# A nanobody against a CheX-like protein

The target was a chemotaxis phosphatase CheX-like domain-containing protein from Sulfuricurvum: MLPIIVEAATNFFLHQIRLPYDFIDSTKKRTLFAYIDIETTNGEIHRAYIGCDPMLIQTIAEIFLGEDESDEQTLIDMLLETTNMIVGSAKVLAGELYETSLSIATPFLLSDEEVSAVQLDNSKCIGINGGEMTIALQRL

The starting binder was a nanobody (VHH) of 116 residues: QLQLVESGGGLVQAGGSLRLSCTASGSVYRMGWFRQGPGKEREFVAYIFWRVGETYYADSVKGRFTISRDNAKNTLYLQMNSLKSEDTAVYYCAANDRVSPYFSVWGKGTRVTVSS

In silico complex, binder last:
Amino acid sequence: MLPIIVEAATNFFLHQIRLPYDFIDSTKKRTLFAYIDIETTNGEIHRAYIGCDPMLIQTIAEIFLGEDESDEQTLIDMLLETTNMIVGSAKVLAGELYETSLSIATPFLLSDEEVSAVQLDNSKCIGINGGEMTIALQRL
Amino acid sequence: QLQLVESGGGLVQAGGSLRLSCTASGSVYRMGWFRQGPGKEREFVAYIFWRVGETYYADSVKGRFTISRDNAKNTLYLQMNSLKSEDTAVYYCAANDRVSPYFSVWGKGTRVTVSS
């Protein structure tokens, strides 16, 4: 499942943001994380985490809102919407390429304490123009 | 606050075409069309991200309907071609003026009737 979400994320950056990406090791101290729960047809629940540094979120907000300098609540809302767009795209890819039906919930922001507890053993970090997106997946 | 005014509904023969319009009174993040057929739940038709122009369609209308916008008129369009009796519904314009996964502002709707 993680490869499908990563493909959706790379497509988002290539086609909507129109910036090149690389796979990297994370270097950012402050990252905002959202999660969204995914149910498979066999009843398994997976939690997808998407974390972005504020600079990357601001880049996304510039594309979608035309804002060069957004307040924190707008950046949080943009992260939640970005999470919804990427995982929604992953649902479409799963159905079309892998004949897998996914049900996705709504995204939620993690608190600072919850961020420190995110397990990154099943994760990828994507570098975009000096910003970072971390995608992690955990079976619940 | 943000207001939406639809127009362009009417009676059309199956296989025909119709164009709906929706004018917004202010800035929008995203606009779209929903519809509610007789005895049915309201369903998604199409939406567009206002600034980037990216579009999304329900499977039932792909290839037949085209969503578009005119920034100068602050107006959303839905071009409906190859209309079927199943397309008979009240069509609602929807929008939000801030980034959100949910539409928060709704028009009053315009009726489309497709006769066989």

The site was mostly helical. It combined the target's hydrophobic Ile63, Phe64, Leu65, Met78 and Met85 with its acidic Asp77 and Glu81, and extended to Gln16, Asn84 and Pro107.

Every binding outcome here was computed from a predicted structure, and neither structures nor outcomes were measured. Numbering is sequential along each chain and follows no antibody scheme. Each variant carried substitutions in the template, the best binder up to that point.

## Around the target's Phe64

The first variant was Y29I/R51K. Binder Tyr29 had rested against target Phe64, Leu65 and Glu81, hydrogen-bonding to the glutamate, while Arg51 lay along Phe64, Leu65 and Gly66. Applied to the template, the pair was predicted to disfavor binding strongly. No reliable pose emerged, so neither substitution could be singled out.

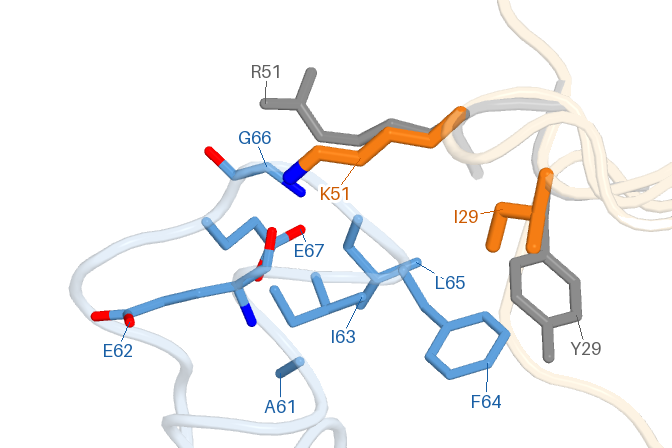
Y29I/R51K is overlaid on the template's pose near target Phe64, Leu65 and Gly66, with old side chains gray, new ones orange and target residues blue. Here and below, any dashes link polar atoms that lie close in one sampled model; the text goes by what most predictions agree on, which may be fewer bonds.

F49Y/S100A replaced a phenylalanine touching target Phe64 and Met85 and a serine grazing Glu81. It was computed to be favorable for binding and became the template. Both new residues kept those contacts, although binder Tyr29 stopped packing against Glu81 and binder Arg98 lost its salt bridge to Asp77. The contacts did not explain the gain.

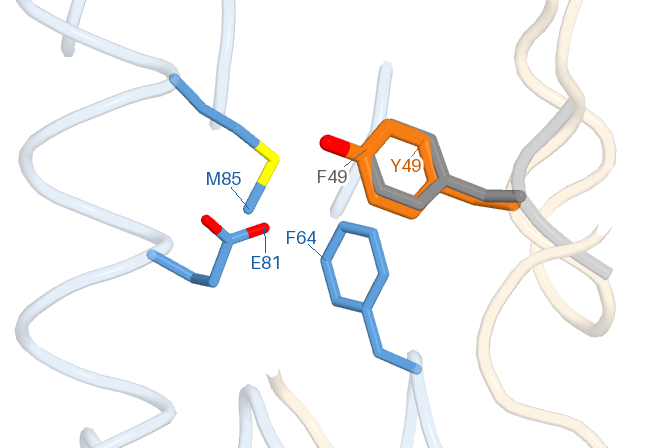
F49Y is shown with target Phe64, Glu81 and Met85.

The binder was next changed by R51T/Y56L. Its Arg51 now also hydrogen-bonded to the backbone of target Glu62 and Ile63, whereas Tyr56 only brushed Gln16. What followed for predicted binding was severe impairment. The binder found no dependable placement, perhaps because threonine lacked arginine's reach.

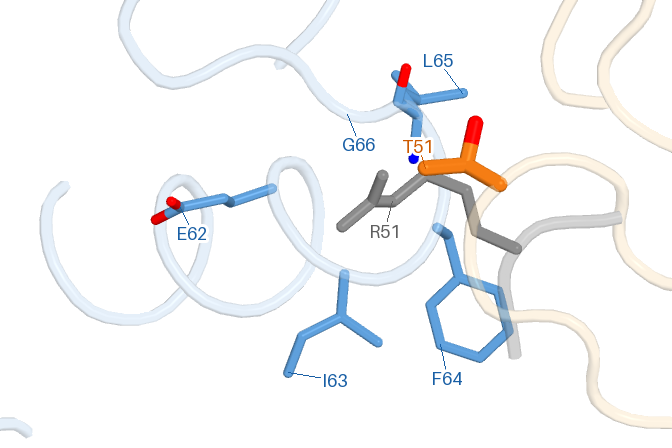
R51T is shown beside target Glu62 through Gly66.

Y49N/E54H exchanged the ring lying against target Phe64 and Met85 and a glutamate touching target Gln16. Were the binder to take on both, the expected result would be a large loss of binding. The modelled pose was uncertain. A small, polar asparagine plausibly covered the hydrophobic patch poorly, though His54 may have contributed.

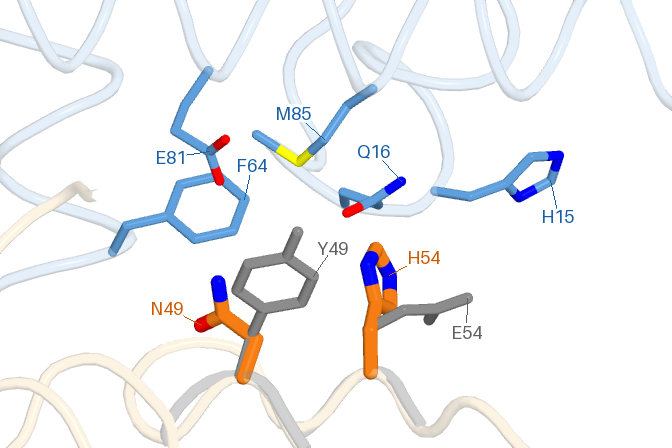
Y49N/E54H is overlaid on the template's pose near target Gln16, Phe64 and Met85.

## Around the target's Glu81

P101L replaced a proline in marginal contact with target Glu81 and Asn84. Applied to the template, it favored predicted binding and was carried forward. Leu101 packed against both residues and target Pro107. The added burial probably outweighed the loss of binder Arg51's hydrogen bond to the Glu62 backbone.

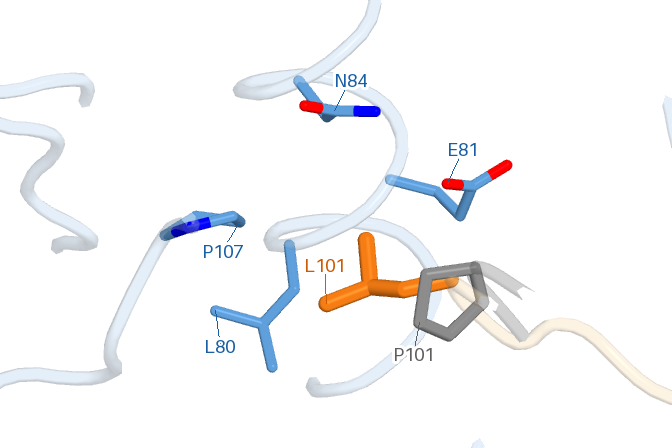
P101L is shown with target Leu80, Glu81, Asn84 and Pro107.

R30V removed the arginine that formed a salt bridge with target Glu81. It was highly unfavorable for modelled binding. Val30 made no lasting contact. Binder Leu101 lost its packing against Glu81 and Pro107 while gaining a backbone hydrogen bond to Glu81, and binder Tyr29 packed against that glutamate again. As a lone substitution, R30V suggested that the charge pair helped to seat the binder.

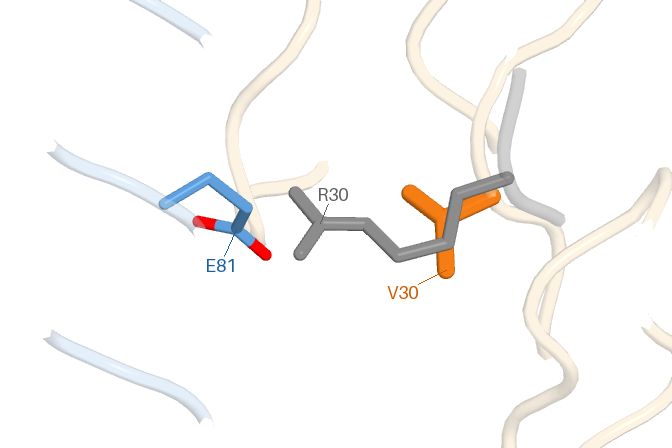
R30V is shown with target Glu81.

V99Y/Y102L changed a valine nestled among target Leu65, Asp77, Met78 and Glu81, and a tyrosine that skimmed Thr106. The predicted consequence was a major impairment of binding. No convincing complex formed, possibly because tyrosine was too bulky for the valine's place, although Y102L was not tested separately.

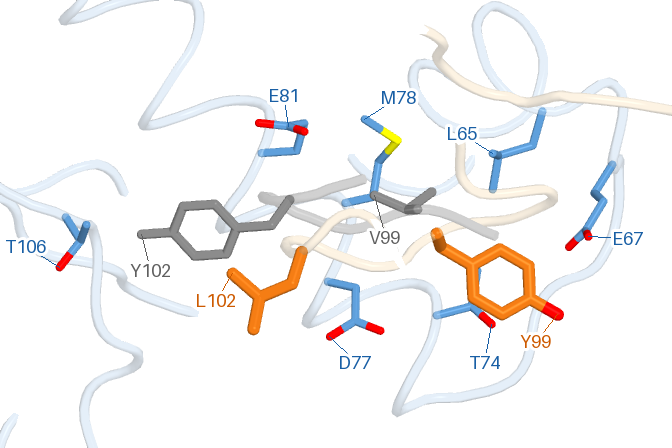
V99Y/Y102L is shown with target Leu65, Asp77, Met78, Glu81 and Thr106.

## Between the target's Gln16 and Phe64

In E54I/R98K, the outgoing glutamate had touched target Gln16, and the arginine no longer had a consistent partner. With both adopted, the result was an improvement in predicted binding, and this variant became the template. Ile54 reached target Phe64 as well as Gln16, binder Tyr29 regained its packing against Glu81, and Lys98 remained unengaged. The new hydrophobic contact was a plausible cause, though the two substitutions were never separated.

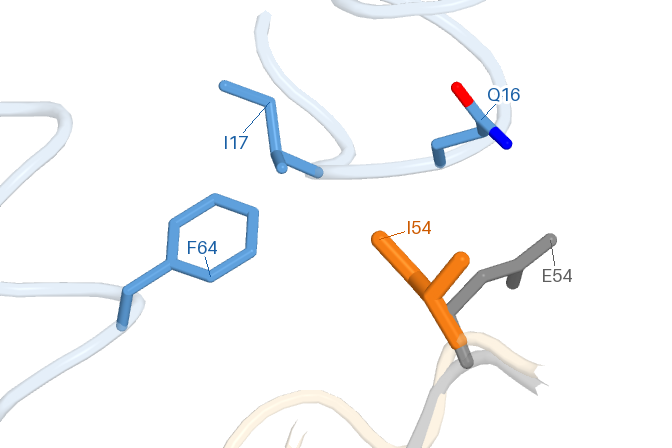
E54I is shown with target Gln16, Ile17 and Phe64.

I54F then replaced the isoleucine spanning target Gln16 and Phe64. Applied to the template, it disfavored computed binding. Phe54 kept Gln16 but lost Phe64, suggesting that shape mattered here as well as hydrophobicity.

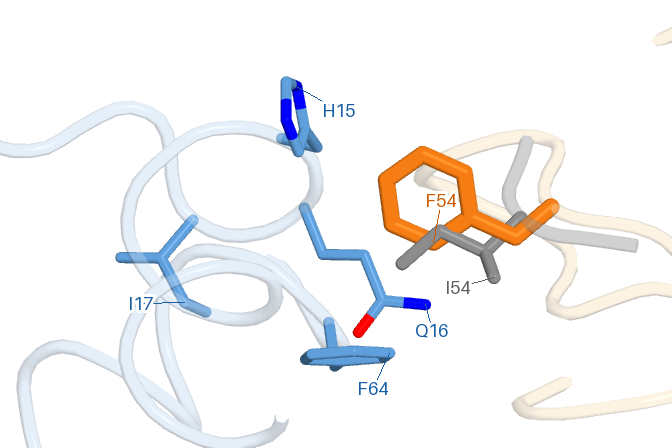
I54F is shown with target His15, Gln16, Ile17 and Phe64.

## The target's Leu65 and the surrounding surface

R51S/V99R altered two binder residues that touched target Leu65. Arg51 also contacted Phe64, Gly66 and the Ile63 backbone, and Val99 also contacted Asp77, Met78 and Glu81. The pair was predicted to be very unfavorable for binding. No trustworthy pose remained. Serine may have been too short, or arginine too large despite the nearby acids.

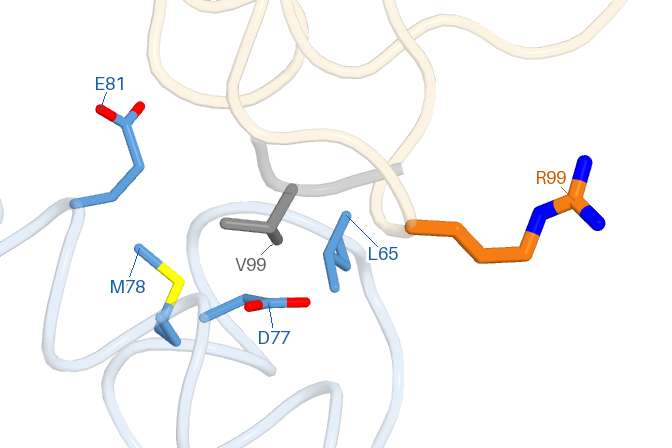
V99R is overlaid on the template's pose among target Leu65, Asp77, Met78 and Glu81.

The binder was changed by R51N/A100D, affecting the same arginine and an alanine at the fringe of target Glu81. What followed in the prediction was a steep decline in binding. Asn51 hydrogen-bonded to the backbone of target Phe64 and Leu65 but packed only against Phe64, while Asp100 stayed at the edge of Glu81. Reduced packing, repulsion between the acids, or both could have been responsible.

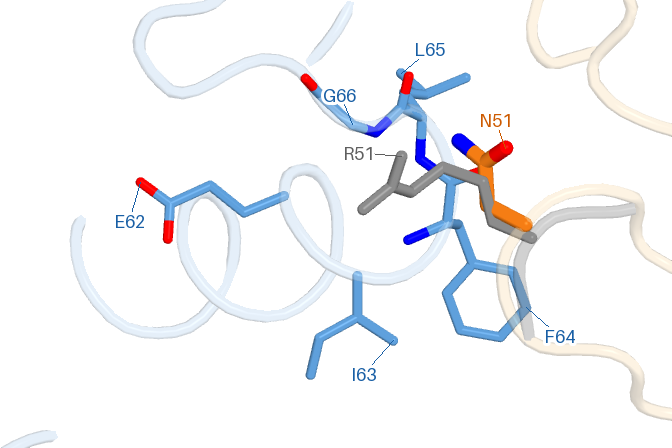
R51N is shown beside target Glu62 through Gly66.

V99A trimmed the side chain touching target Leu65, Asp77, Met78 and Glu81. Were the binder to take it on, the expected result would be essentially no change in binding, and the template kept valine. Ala99 held only Asp77 and Met78, but binder Tyr29 gained contact with Met78, which may have compensated.

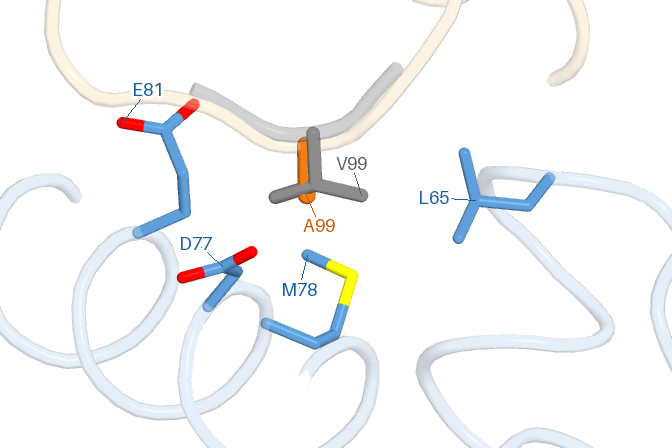
V99A is shown with target Leu65, Asp77, Met78 and Glu81.

R51Y/L101K replaced the arginine running along target Ile63 to Gly66 and the leucine against Glu81, Asn84 and Pro107. Applied to the template, it heavily disfavored modelled binding. The binder had no well-defined pose, perhaps because two separate contact patches were disturbed at once.

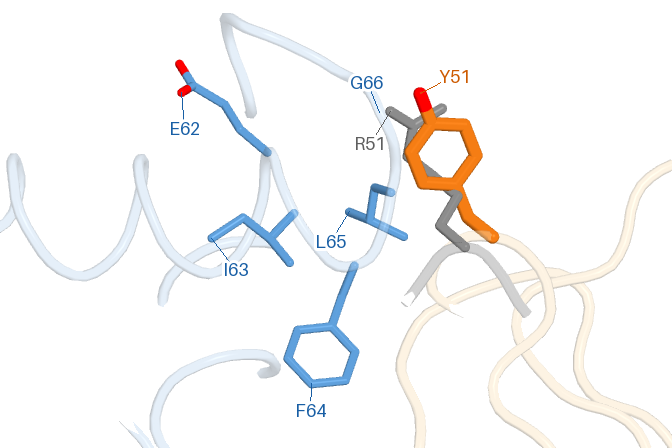
R51Y is shown beside target Glu62 through Gly66.

I54R/A100R put arginines in place of the isoleucine touching target Gln16 and Phe64 and the alanine grazing Glu81. It was sharply unfavorable for predicted binding. With no credible pose to inspect, a poor fit of long, charged side chains could only be inferred.

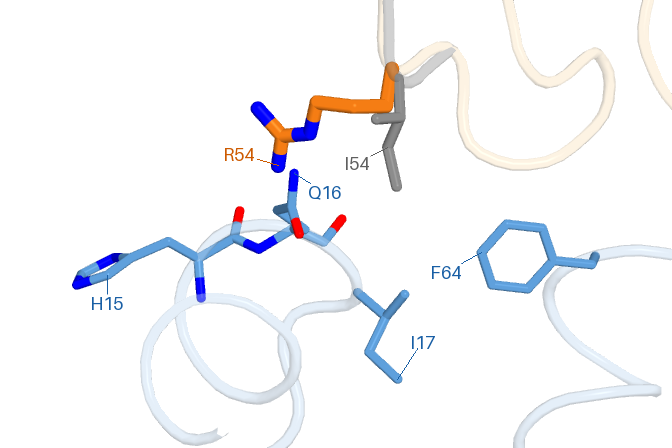
I54R is overlaid on the template's pose near target Gln16 and Phe64.

V99F/A100S changed the valine among target Leu65, Asp77, Met78 and Glu81, together with the alanine beside it. A large impairment of computed binding followed. Phe99 kept the valine's partners, and Ser100 brushed target Asp77. However, binder Tyr29 lost both its hydrogen bond and its packing with Glu81, and binder Leu101 traded Asn84 for Leu80. The larger ring may have displaced its neighbors, though serine could have shared the blame.

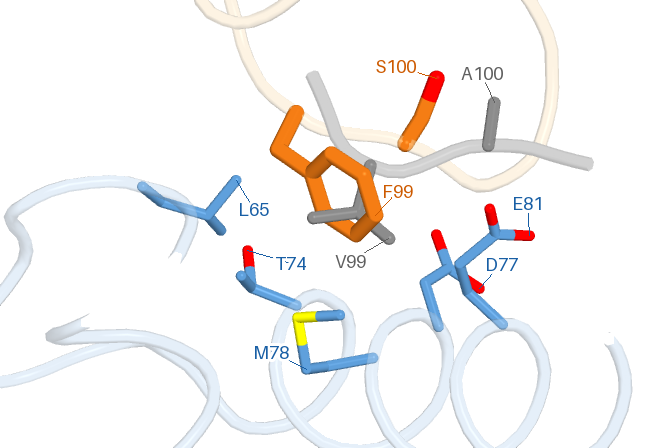
V99F/A100S is shown with target Leu65, Asp77, Met78 and Glu81.

## The interface as a whole

The best design carried F49Y/E54I/R98K/S100A/P101L and was predicted to bind far better than the start. Its interface was modelled with confidence and included a hydrogen bond from binder Tyr49 to target Glu81.

Its sequence was: QLQLVESGGGLVQAGGSLRLSCTASGSVYRMGWFRQGPGKEREFVAYIYWRVGITYYADSVKGRFTISRDNAKNTLYLQMNSLKSEDTAVYYCAANDKVALYFSVWGKGTRVTVSS

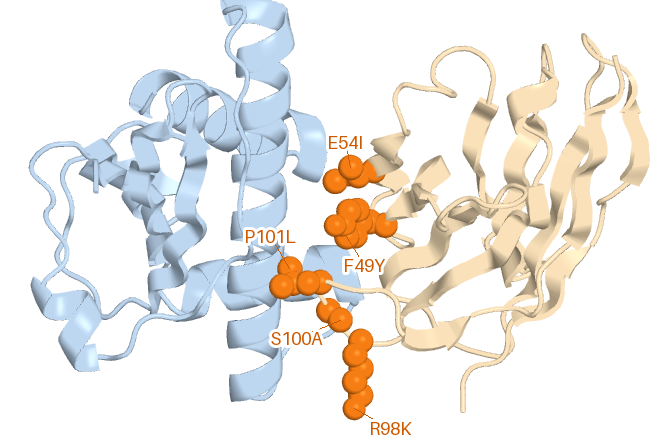
The final complex is shown with the target pale blue, the binder pale orange and the side chains that differ from the start as orange spheres.

The predictions favored a binder that covered the hydrophobic surface around target Phe64 and Leu65 while giving Glu81 polar partners. On the binder, tyrosines at 29 and 49 did both jobs, Arg30 supplied the complementary charge, and the long Arg51 combined packing with a hydrogen bond to the target backbone. Aliphatic side chains completed the interface: Val52, a branched isoleucine at 54, a small valine or alanine at 99, and leucine at 101.

The clearest things to avoid, each isolated by a single substitution, were losing Arg30 and placing phenylalanine at 54. The predictions also went against replacing Arg51, removing the ring at 29 or 49, enlarging residue 99, or adding charge at 54, 100 or 101, but those warnings came from paired substitutions and were less certain.